How does a binder grip a surface that mixes exposed hydrophobic side chains with positive charges? It has to cover the greasy patches without leaving lysines, arginine or loop backbone short of polar partners. That is the problem a nanobody faces at this site on an AlpA family transcriptional regulator from Betaproteobacteria.

The target sequence is: MSKGIFIPATLPLTGKSRWSTIQKYSPVSRETFRKLSLKGRAPRPERMGIRCTYYDNQELHRWLKDPANYQSN

The starting nanobody is: QVQLQESGGGLVQAGDSLRLSCTTSGSVTSSDTMGWFRQAPGEEREFGASIIGGGGTNYADSVKGRFTISRDNAKNTVYLQMNSLKAEDTAVYYCAALVLDDGDDLRLSRYWGQGTQVTVSS

Structure prediction before any mutation:
Amino acid sequence: MSKGIFIPATLPLTGKSRWSTIQKYSPVSRETFRKLSLKGRAPRPERMGIRCTYYDNQELHRWLKDPANYQSN
Amino acid sequence: QVQLQESGGGLVQAGDSLRLSCTTSGSVTSSDTMGWFRQAPGEEREFGASIIGGGGTNYADSVKGRFTISRDNAKNTVYLQMNSLKAEDTAVYYCAALVLDDGDDLRLSRYWGQGTQVTVSS
């Protein structure tokens, strides 16, 4: 069950999301999210083109389920 | 260090309202995410509600529309307003915090209060 999940995720289960969607669920600010991502403590960024950063929805679900123990692959 | 202290639990009748409070101290800030979880007898602890640093809130489907989480930063207190209580809401309610450890590892750490019993009789 939802042990320690702070936010039940209503993100799509597949595909990718940008910060404008993620911010509705994120327990941290955008700046902190990016720092965590670089350290492997939040989902890794994926870039398409020079201005588009987005994140895998399956990884976002994993992270939101247990942000304190998440590790990126 | 983080301390979370719940209060406001008790015995009420179905249909009643109750407000839980959680006072925070130590390194918890207004930017940290706070939440309420609950654990019914024989069940695992489950998510109820959360509020993030920007004020956004989230609720489990089972309580949406009946429960409201709010925070008073001046009092370092997070509230759970519970309306239209049902017998199935009977549980120990836990305050929780996700606190950013700004050390070398930049880790989120989860902290729990000791819990407050809410019992709803029919």
């Amino acid at each position: 069950m939802s042990k320690g999940i702070f936010i039940p995720a209503t993100l799509p289960l597949t595909g990718k999301s940008r910060w404008s969607t993620i911010q509705k669920y994120s327990p941290v600010s955008r700046e902190t999210f990016r720092k965590l991502s670089l350290k492997g403590r939040a989902p890794r960024p994926e870039r398409m083109g020079i201005r588009c950063t987005y994140y895998d929805n399956q990884e976002l679900h994993r992270w939101l389920k247990d942000p304190a123990n998440y590790q990126s692959n | 260090q983080v301390q979370l202290q719940e209060s406001g639990g008790g015995l009420v009748q179905a249909g009643d309202s109750l407000r839980l409070s959680c006072t925070t101290s130590g390194s918890v800030t207004s930017s940290d995410t706070m939440g309420w979880f609950r654990q019914a007898p024989g069940e695992e602890r489950e998510f109820g509600a959360s509020i993030i640093g920007g004020g956004g809130t989230n609720y489990a489907d089972s309580v949406k529309g009946r429960f409201t989480i709010s925070r008073d930063n001046a009092k370092n207190t997070v509230y759970l307003q519970m309306n239209s209580l049902k017998a199935e809401d009977t549980a120990v309610y836990y305050c929780a915090a996700l606190v950013l450890d700004d050390g070398d590892d930049l880790r989120l750490s989860r902290y729990w209060g000791q819990g407050t019993q809410v019992t709803v009789s029919s």

All structures and binding effects described here are computed, not measured. Residues are numbered sequentially along each chain, without an antibody numbering scheme. Mutations are always in the binder, and each variant is compared with the baseline, the best design so far.

What happens on changing Asn58 to Gln, Leu106 to Val and Leu108 to Ile?

The modelled interface improves, and this variant becomes the baseline. In CDR2, Gln58 rests against target Tyr25, which asparagine only grazes. In CDR3, Val106 keeps target Lys35 and Leu36, gives up Lys39 and adds a backbone hydrogen bond to Arg41. Ile108 keeps target Val28 and Leu36 but trades Pro67 for Ala68. Binder Asp102 also gains a salt bridge to target Lys35. No single mutation can be credited.

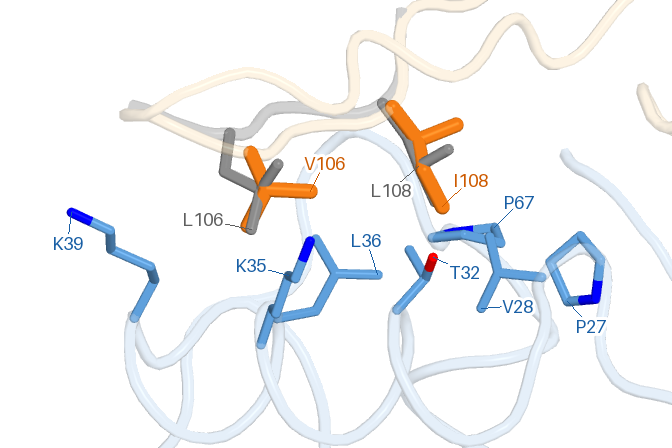
Leu108 to Ile and Leu106 to Val near target Val28, Lys35 and Leu36, with old side chains gray, new ones orange and target residues blue. In every panel, a dashed line is a polar contact in that particular model; the text follows the consensus of the predictions, so the two can differ.

What about Ile52 to Thr, in CDR2?

It is favored by the calculation and carried forward. Isoleucine only skims the target from Gln23 to Pro27, and threonine makes no lasting contact. Binder Thr33 and Gln58 lose their packing against target Phe6 and Tyr25, respectively. The contacts do not explain the gain, though a polar side chain may suit a poorly buried position.

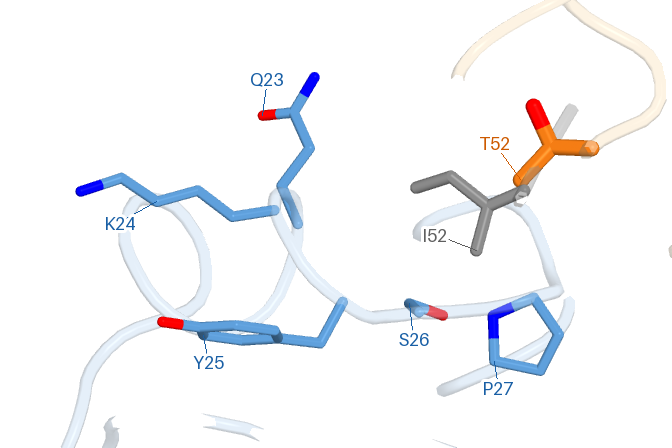
Ile52 to Thr beside target Gln23 through Pro27.

How does Gly35 to Val fare with Val106 to Leu?

The modelled interaction gets much weaker, and the baseline stands. No reliable binding geometry emerges. In the baseline, binder Gly35 in CDR1 has no steady target partner, while Val106 lies against the target helix bearing Lys35 and Leu36. Both mutations add bulk, and either could be responsible.

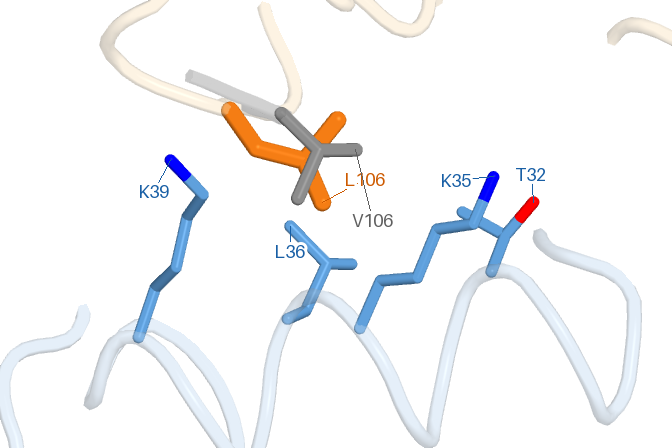
Val106 to Leu near target Lys35, Leu36 and Lys39.

What follows from Asp105 to Glu plus Ile108 to Leu?

The pair is strongly disfavored by the calculation and is dropped. These conservative CDR3 mutations alter a salt bridge partner of target Arg41 and a side chain lying against target Val28, Leu36 and Ala68. The variant cannot be placed with confidence, so its contacts are unknown.

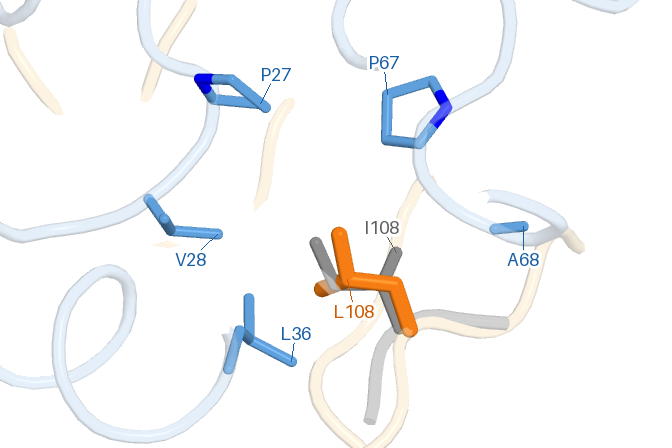
Ile108 to Leu among target Val28, Leu36, Pro67 and Ala68.

And Asp105 to Glu by itself?

The modelled interface deteriorates sharply, so aspartate stays. Again there is no dependable model of the complex. Glutamate keeps the charge but adds a methylene group, which suggests that length matters where this loop meets target Arg41.

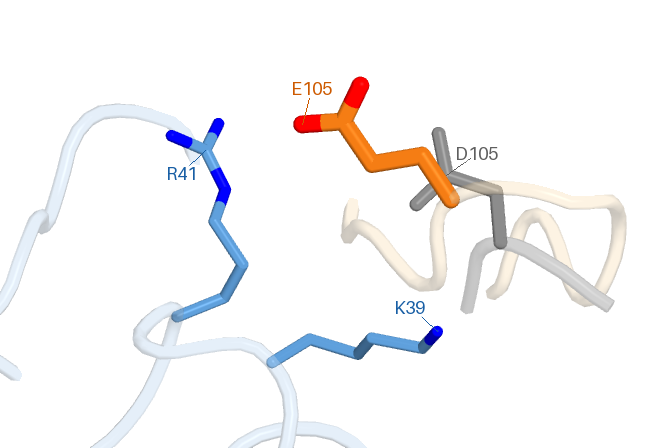
Asp105 to Glu beside target Lys39 and Arg41.

What do Gly35 to Val and Gly56 to Arg do together?

The modelled interaction is about unchanged, and neither is kept. Neither glycine has a steady contact, whereas Arg56 in CDR2 lies against target Lys24 and hydrogen bonds to its backbone, and Val35 brushes target Gly4. The binder shifts, gaining contacts with target Pro27 and Ile5 but losing some with Phe6 and Pro8. These may cancel out.

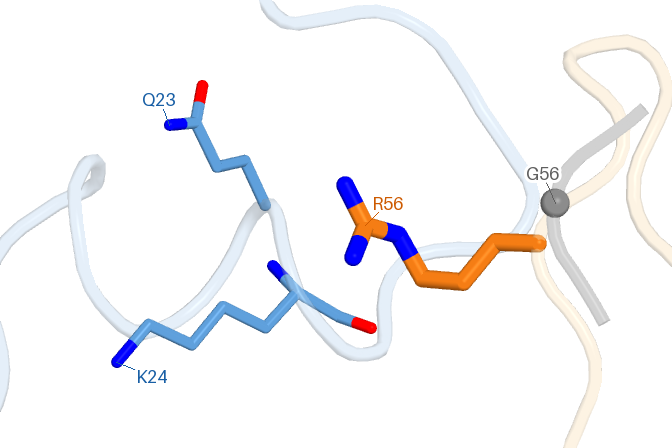
Gly56 to Arg near target Gln23 and Lys24.

What if Asp105 to Glu comes with Val106 to Leu?

The calculation strongly disfavors this variant, leaving the baseline in place. Glu105 still forms the salt bridge to target Arg41 and adds a backbone hydrogen bond to it. Leu106 reaches target Lys39, but binder Asp102 loses its bridge to target Lys35. Pairing with the target's arginine is evidently not enough.

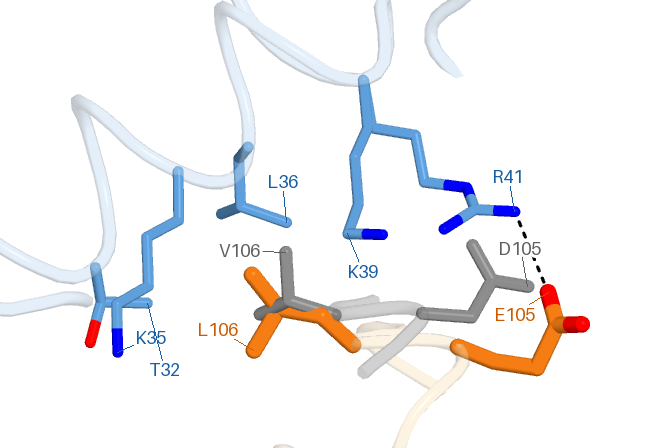
Val106 to Leu and Asp105 to Glu near target Lys35, Leu36, Lys39 and Arg41.

How does Gly56 to Arg combine with Val106 to Leu?

The modelled interface is neither better nor worse to speak of, so the baseline remains. Arg56 hydrogen bonds to the backbone of target Gln23, Lys24 and Ser26, and binder Thr33 engages target Pro27. Leu106 adds target Lys39, while the bridge from binder Asp102 to target Lys35 disappears again. Gains around the arginine may offset a cost of the leucine.

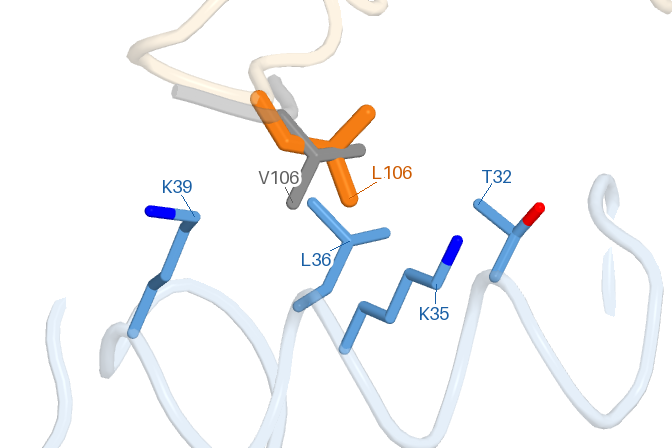
Val106 to Leu with target Thr32, Lys35, Leu36 and Lys39.

What is the effect of Leu98 to Phe?

The modelled interaction becomes far weaker, and leucine is retained. This CDR3 residue nestles against target Phe6 and Pro27 in the baseline. A rigid aromatic ring may be too large for that space, although the variant yields no trustworthy structure in which to check.

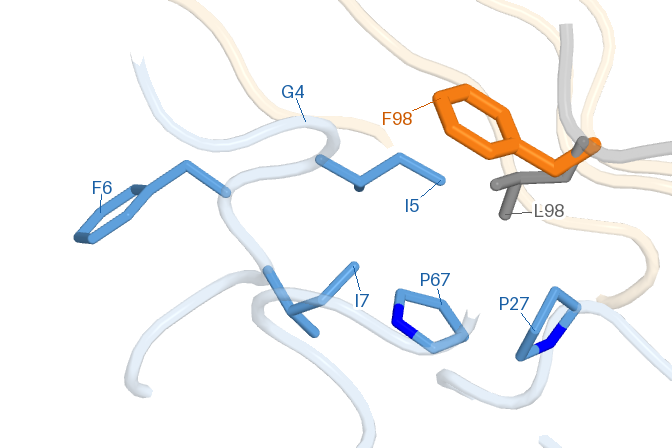
Leu98 to Phe near target Ile5, Phe6, Ile7 and Pro27.

Where do Gly56 to Arg, Val106 to Leu and Ile108 to Leu lead?

The modelled interface deteriorates greatly, and the set is discarded. Arg56 bonds to target backbone, Leu106 reaches target Lys39, and binder Asp102 loses its salt bridge. Because those two mutations were neutral as a pair, the drop points to Leu108, which touches target Pro67 in place of Ala68. Isoleucine's branching probably fits better here.

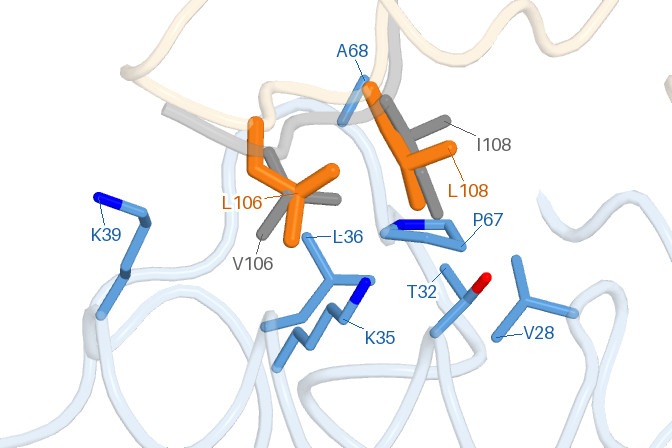
Val106 to Leu and Ile108 to Leu near target Val28, Leu36, Lys39 and Pro67.

What comes of Thr33 to Ser with Asp102 to Glu?

This variant is heavily disfavored by the calculation and is not adopted. In the baseline, Thr33 in CDR1 lightly touches target Pro27, and Asp102 in CDR3 pairs with target Lys35. Removing a methyl group or lengthening the acid could each disturb the fit, but the variant's placement is too uncertain to tell.

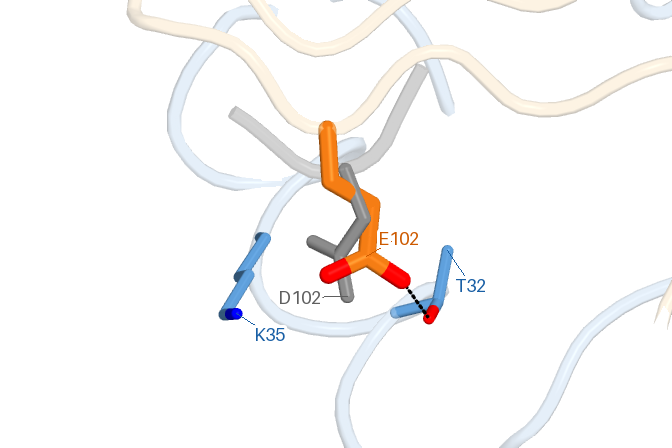
Asp102 to Glu beside target Thr32 and Lys35.

How about Asp101 to Leu with Val106 to Leu?

The modelled interaction weakens markedly, so the baseline holds. Position 101 in CDR3 has no steady target contact with either side chain. Leu106 adds target Lys39, and once more binder Asp102 parts from target Lys35. Binder Arg110 also leaves target Phe6, though binder Thr33 gains contact there. These changes do not clearly account for so large a drop.

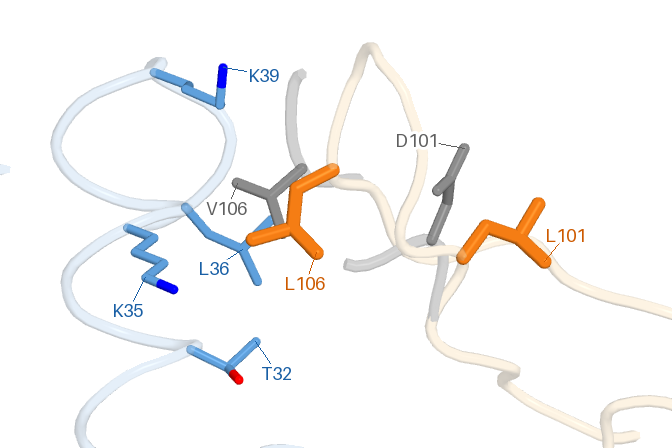
Val106 to Leu and Asp101 to Leu, shown with target Lys35, Leu36 and Lys39.

And Gly56 to Arg with Asp101 to Leu?

The modelled interaction gets stronger, and both mutations join the baseline. Arg56 lies along target Lys24 and hydrogen bonds to the backbone of target Gln23, Lys24 and Ser26, a natural role for a long hydrogen bond donor. Binder Thr33 engages target Pro27, and binder Gln58 meets target Pro8. Leu101 still has no steady partner. The arginine may pay off because the binder's Asp102 bridge survives, but an indirect contribution from Leu101 is also possible.

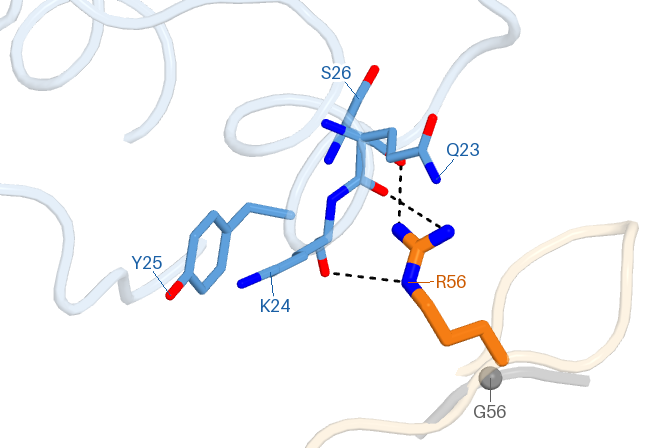
Gly56 to Arg near target Gln23, Lys24, Tyr25 and Ser26.

What results from Gly35 to Val and Arg110 to Gln?

The calculation favors the pair, which is carried forward. Arg110 in CDR3 contacts target Phe6 and forms a salt bridge with target Asp66. Gln110 instead hydrogen bonds to the backbone of target Ile5 and sits against that residue and Ala68. Val35 only grazes target Ile5 and Ile7. Binder Phe37 and Ala96 gain packing with target Ile5, and binder Phe47 with target Phe6, while binder Glu43, Arg45 and Glu46 lose contacts with target Lys3 and Gly4. The target's N-terminal segment seems better seated, through either mutation or both.

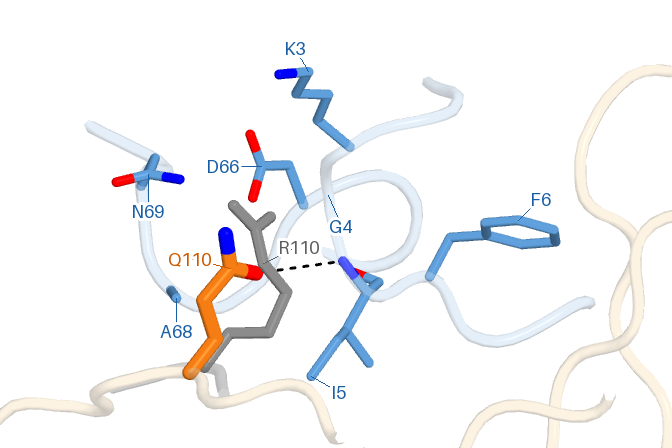
Arg110 to Gln near target Ile5, Phe6, Asp66 and Ala68.

What happens with Thr33 to Ile and Arg56 to Gly?

The modelled interface deteriorates severely, and both are rejected. No credible arrangement of the complex is found. Isoleucine lacks the hydroxyl with which Thr33 can bond to the backbone of target Pro27, and glycine cannot replace the reach of Arg56 to target Gln23 and Lys24. Losing these polar anchors is a plausible cause.

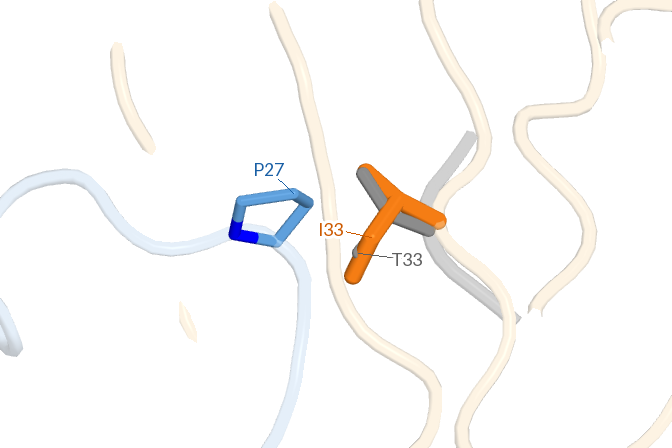
Thr33 to Ile beside target Pro27, with the variant laid onto the earlier design's pose.

How do Ala96 to Ile and Asp102 to Arg fare?

Together they are strongly disfavored by the calculation, and the baseline stays. Despite its size, Ile96 in CDR3 makes less contact with target Ile5 than alanine does. Arg102 loses the salt bridge to target Lys35, as expected for a charge reversal. Binder Leu98 loses target Ile7, and the hydrogen bond from binder Gln110 moves from target Ile5 to Lys3, suggesting that this segment is displaced.

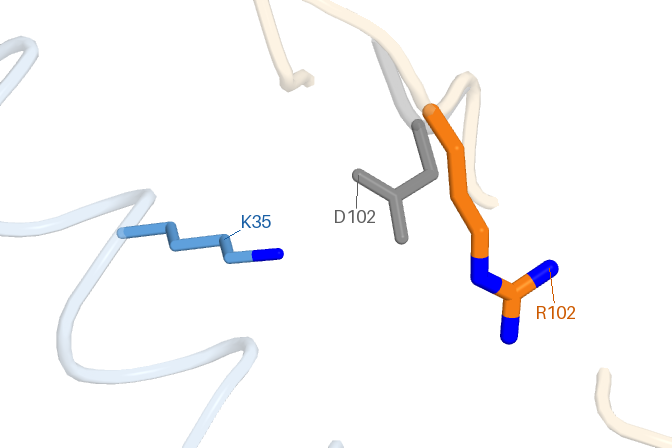
Asp102 to Arg beside target Lys35.

What about Ala96 to Pro, Ile108 to Phe and Gln110 to Met?

The modelled interaction gets far weaker, so none is kept. The baseline residues collectively cover target Ile5, Leu36 and Ala68. Proline constrains the backbone, phenylalanine adds bulk, and methionine lacks glutamine's hydrogen bonding amide. Any could matter, and there is no reliable structure to distinguish them.

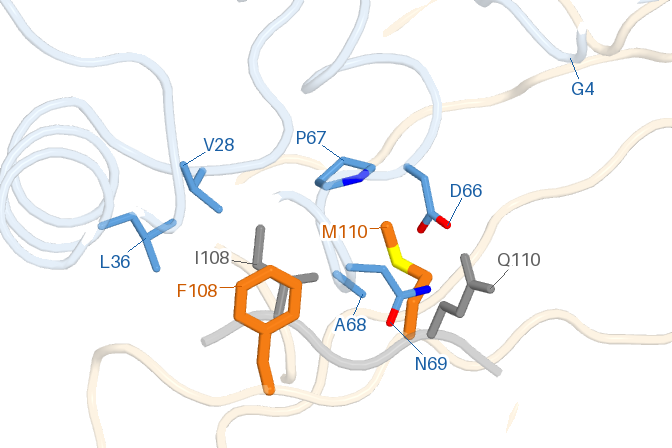
Gln110 to Met and Ile108 to Phe near target Val28, Leu36, Asp66 and Ala68.

What do Leu98 to Pro and Ser109 to Leu bring?

The modelled interface deteriorates steeply, and the baseline is unchanged. There, Leu98 lies against target Ile5, Ile7 and Pro27, while Ser109, also in CDR3, scarcely reaches target Ala68. Proline could remove that packing and distort the loop, but the variant's geometry is unresolved and Leu109 may share the blame.

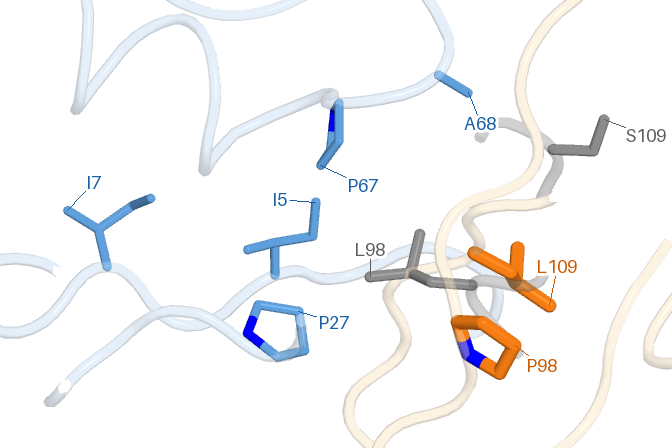
Leu98 to Pro and Ser109 to Leu near target Ile5, Ile7, Pro27 and Ala68.

Which design comes out best overall?

It carries Gly35 to Val, Ile52 to Thr, Gly56 to Arg, Asn58 to Gln, Asp101 to Leu, Leu106 to Val, Leu108 to Ile and Arg110 to Gln. The calculation favors it greatly over the start and predicts its interface with confidence.

Its sequence is: QVQLQESGGGLVQAGDSLRLSCTTSGSVTSSDTMVWFRQAPGEEREFGASITGGGRTQYADSVKGRFTISRDNAKNTVYLQMNSLKAEDTAVYYCAALVLLDGDDVRISQYWGQGTQVTVSS

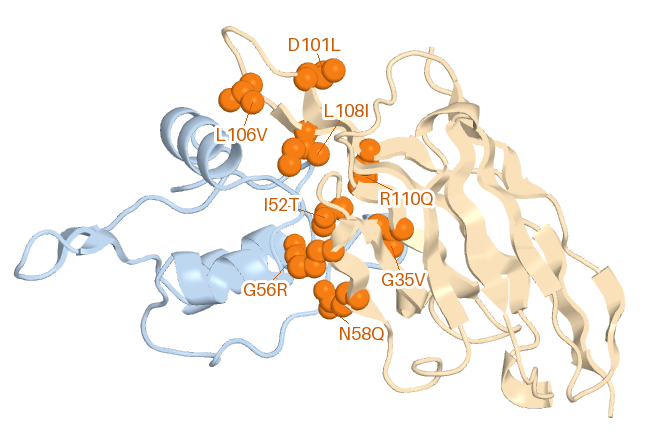
The whole final complex, with the target pale blue, the binder pale orange and side chains that differ from the start as orange spheres.

So what does this target want from a binder?

The predictions favor closely fitted hydrophobic side chains. Binder framework residues Phe37 and Phe47, with Ala96, Leu98 and Trp112, cover the target from Ile5 to Pro8. The beta-branched Val106 and Ile108 meet target Leu36 and its surroundings. Short acids at binder positions 102 and 105 pair with target Lys35 and Arg41. Polar binder residues Thr33, Arg56, Gln58 and Gln110 hydrogen bond to target backbone.

The clearest things to avoid, by these predictions, are glutamate at binder position 105 and phenylalanine at 98, while threonine is preferred to isoleucine at 52. Leucine at 108 also appears costly, and leucine at 106 repeatedly accompanies loss of the Asp102 salt bridge. Prolines at 96 or 98, a reversed charge at 102 and removal of the polar anchors at 33 and 56 are disfavored too, though that evidence comes only from combined mutations.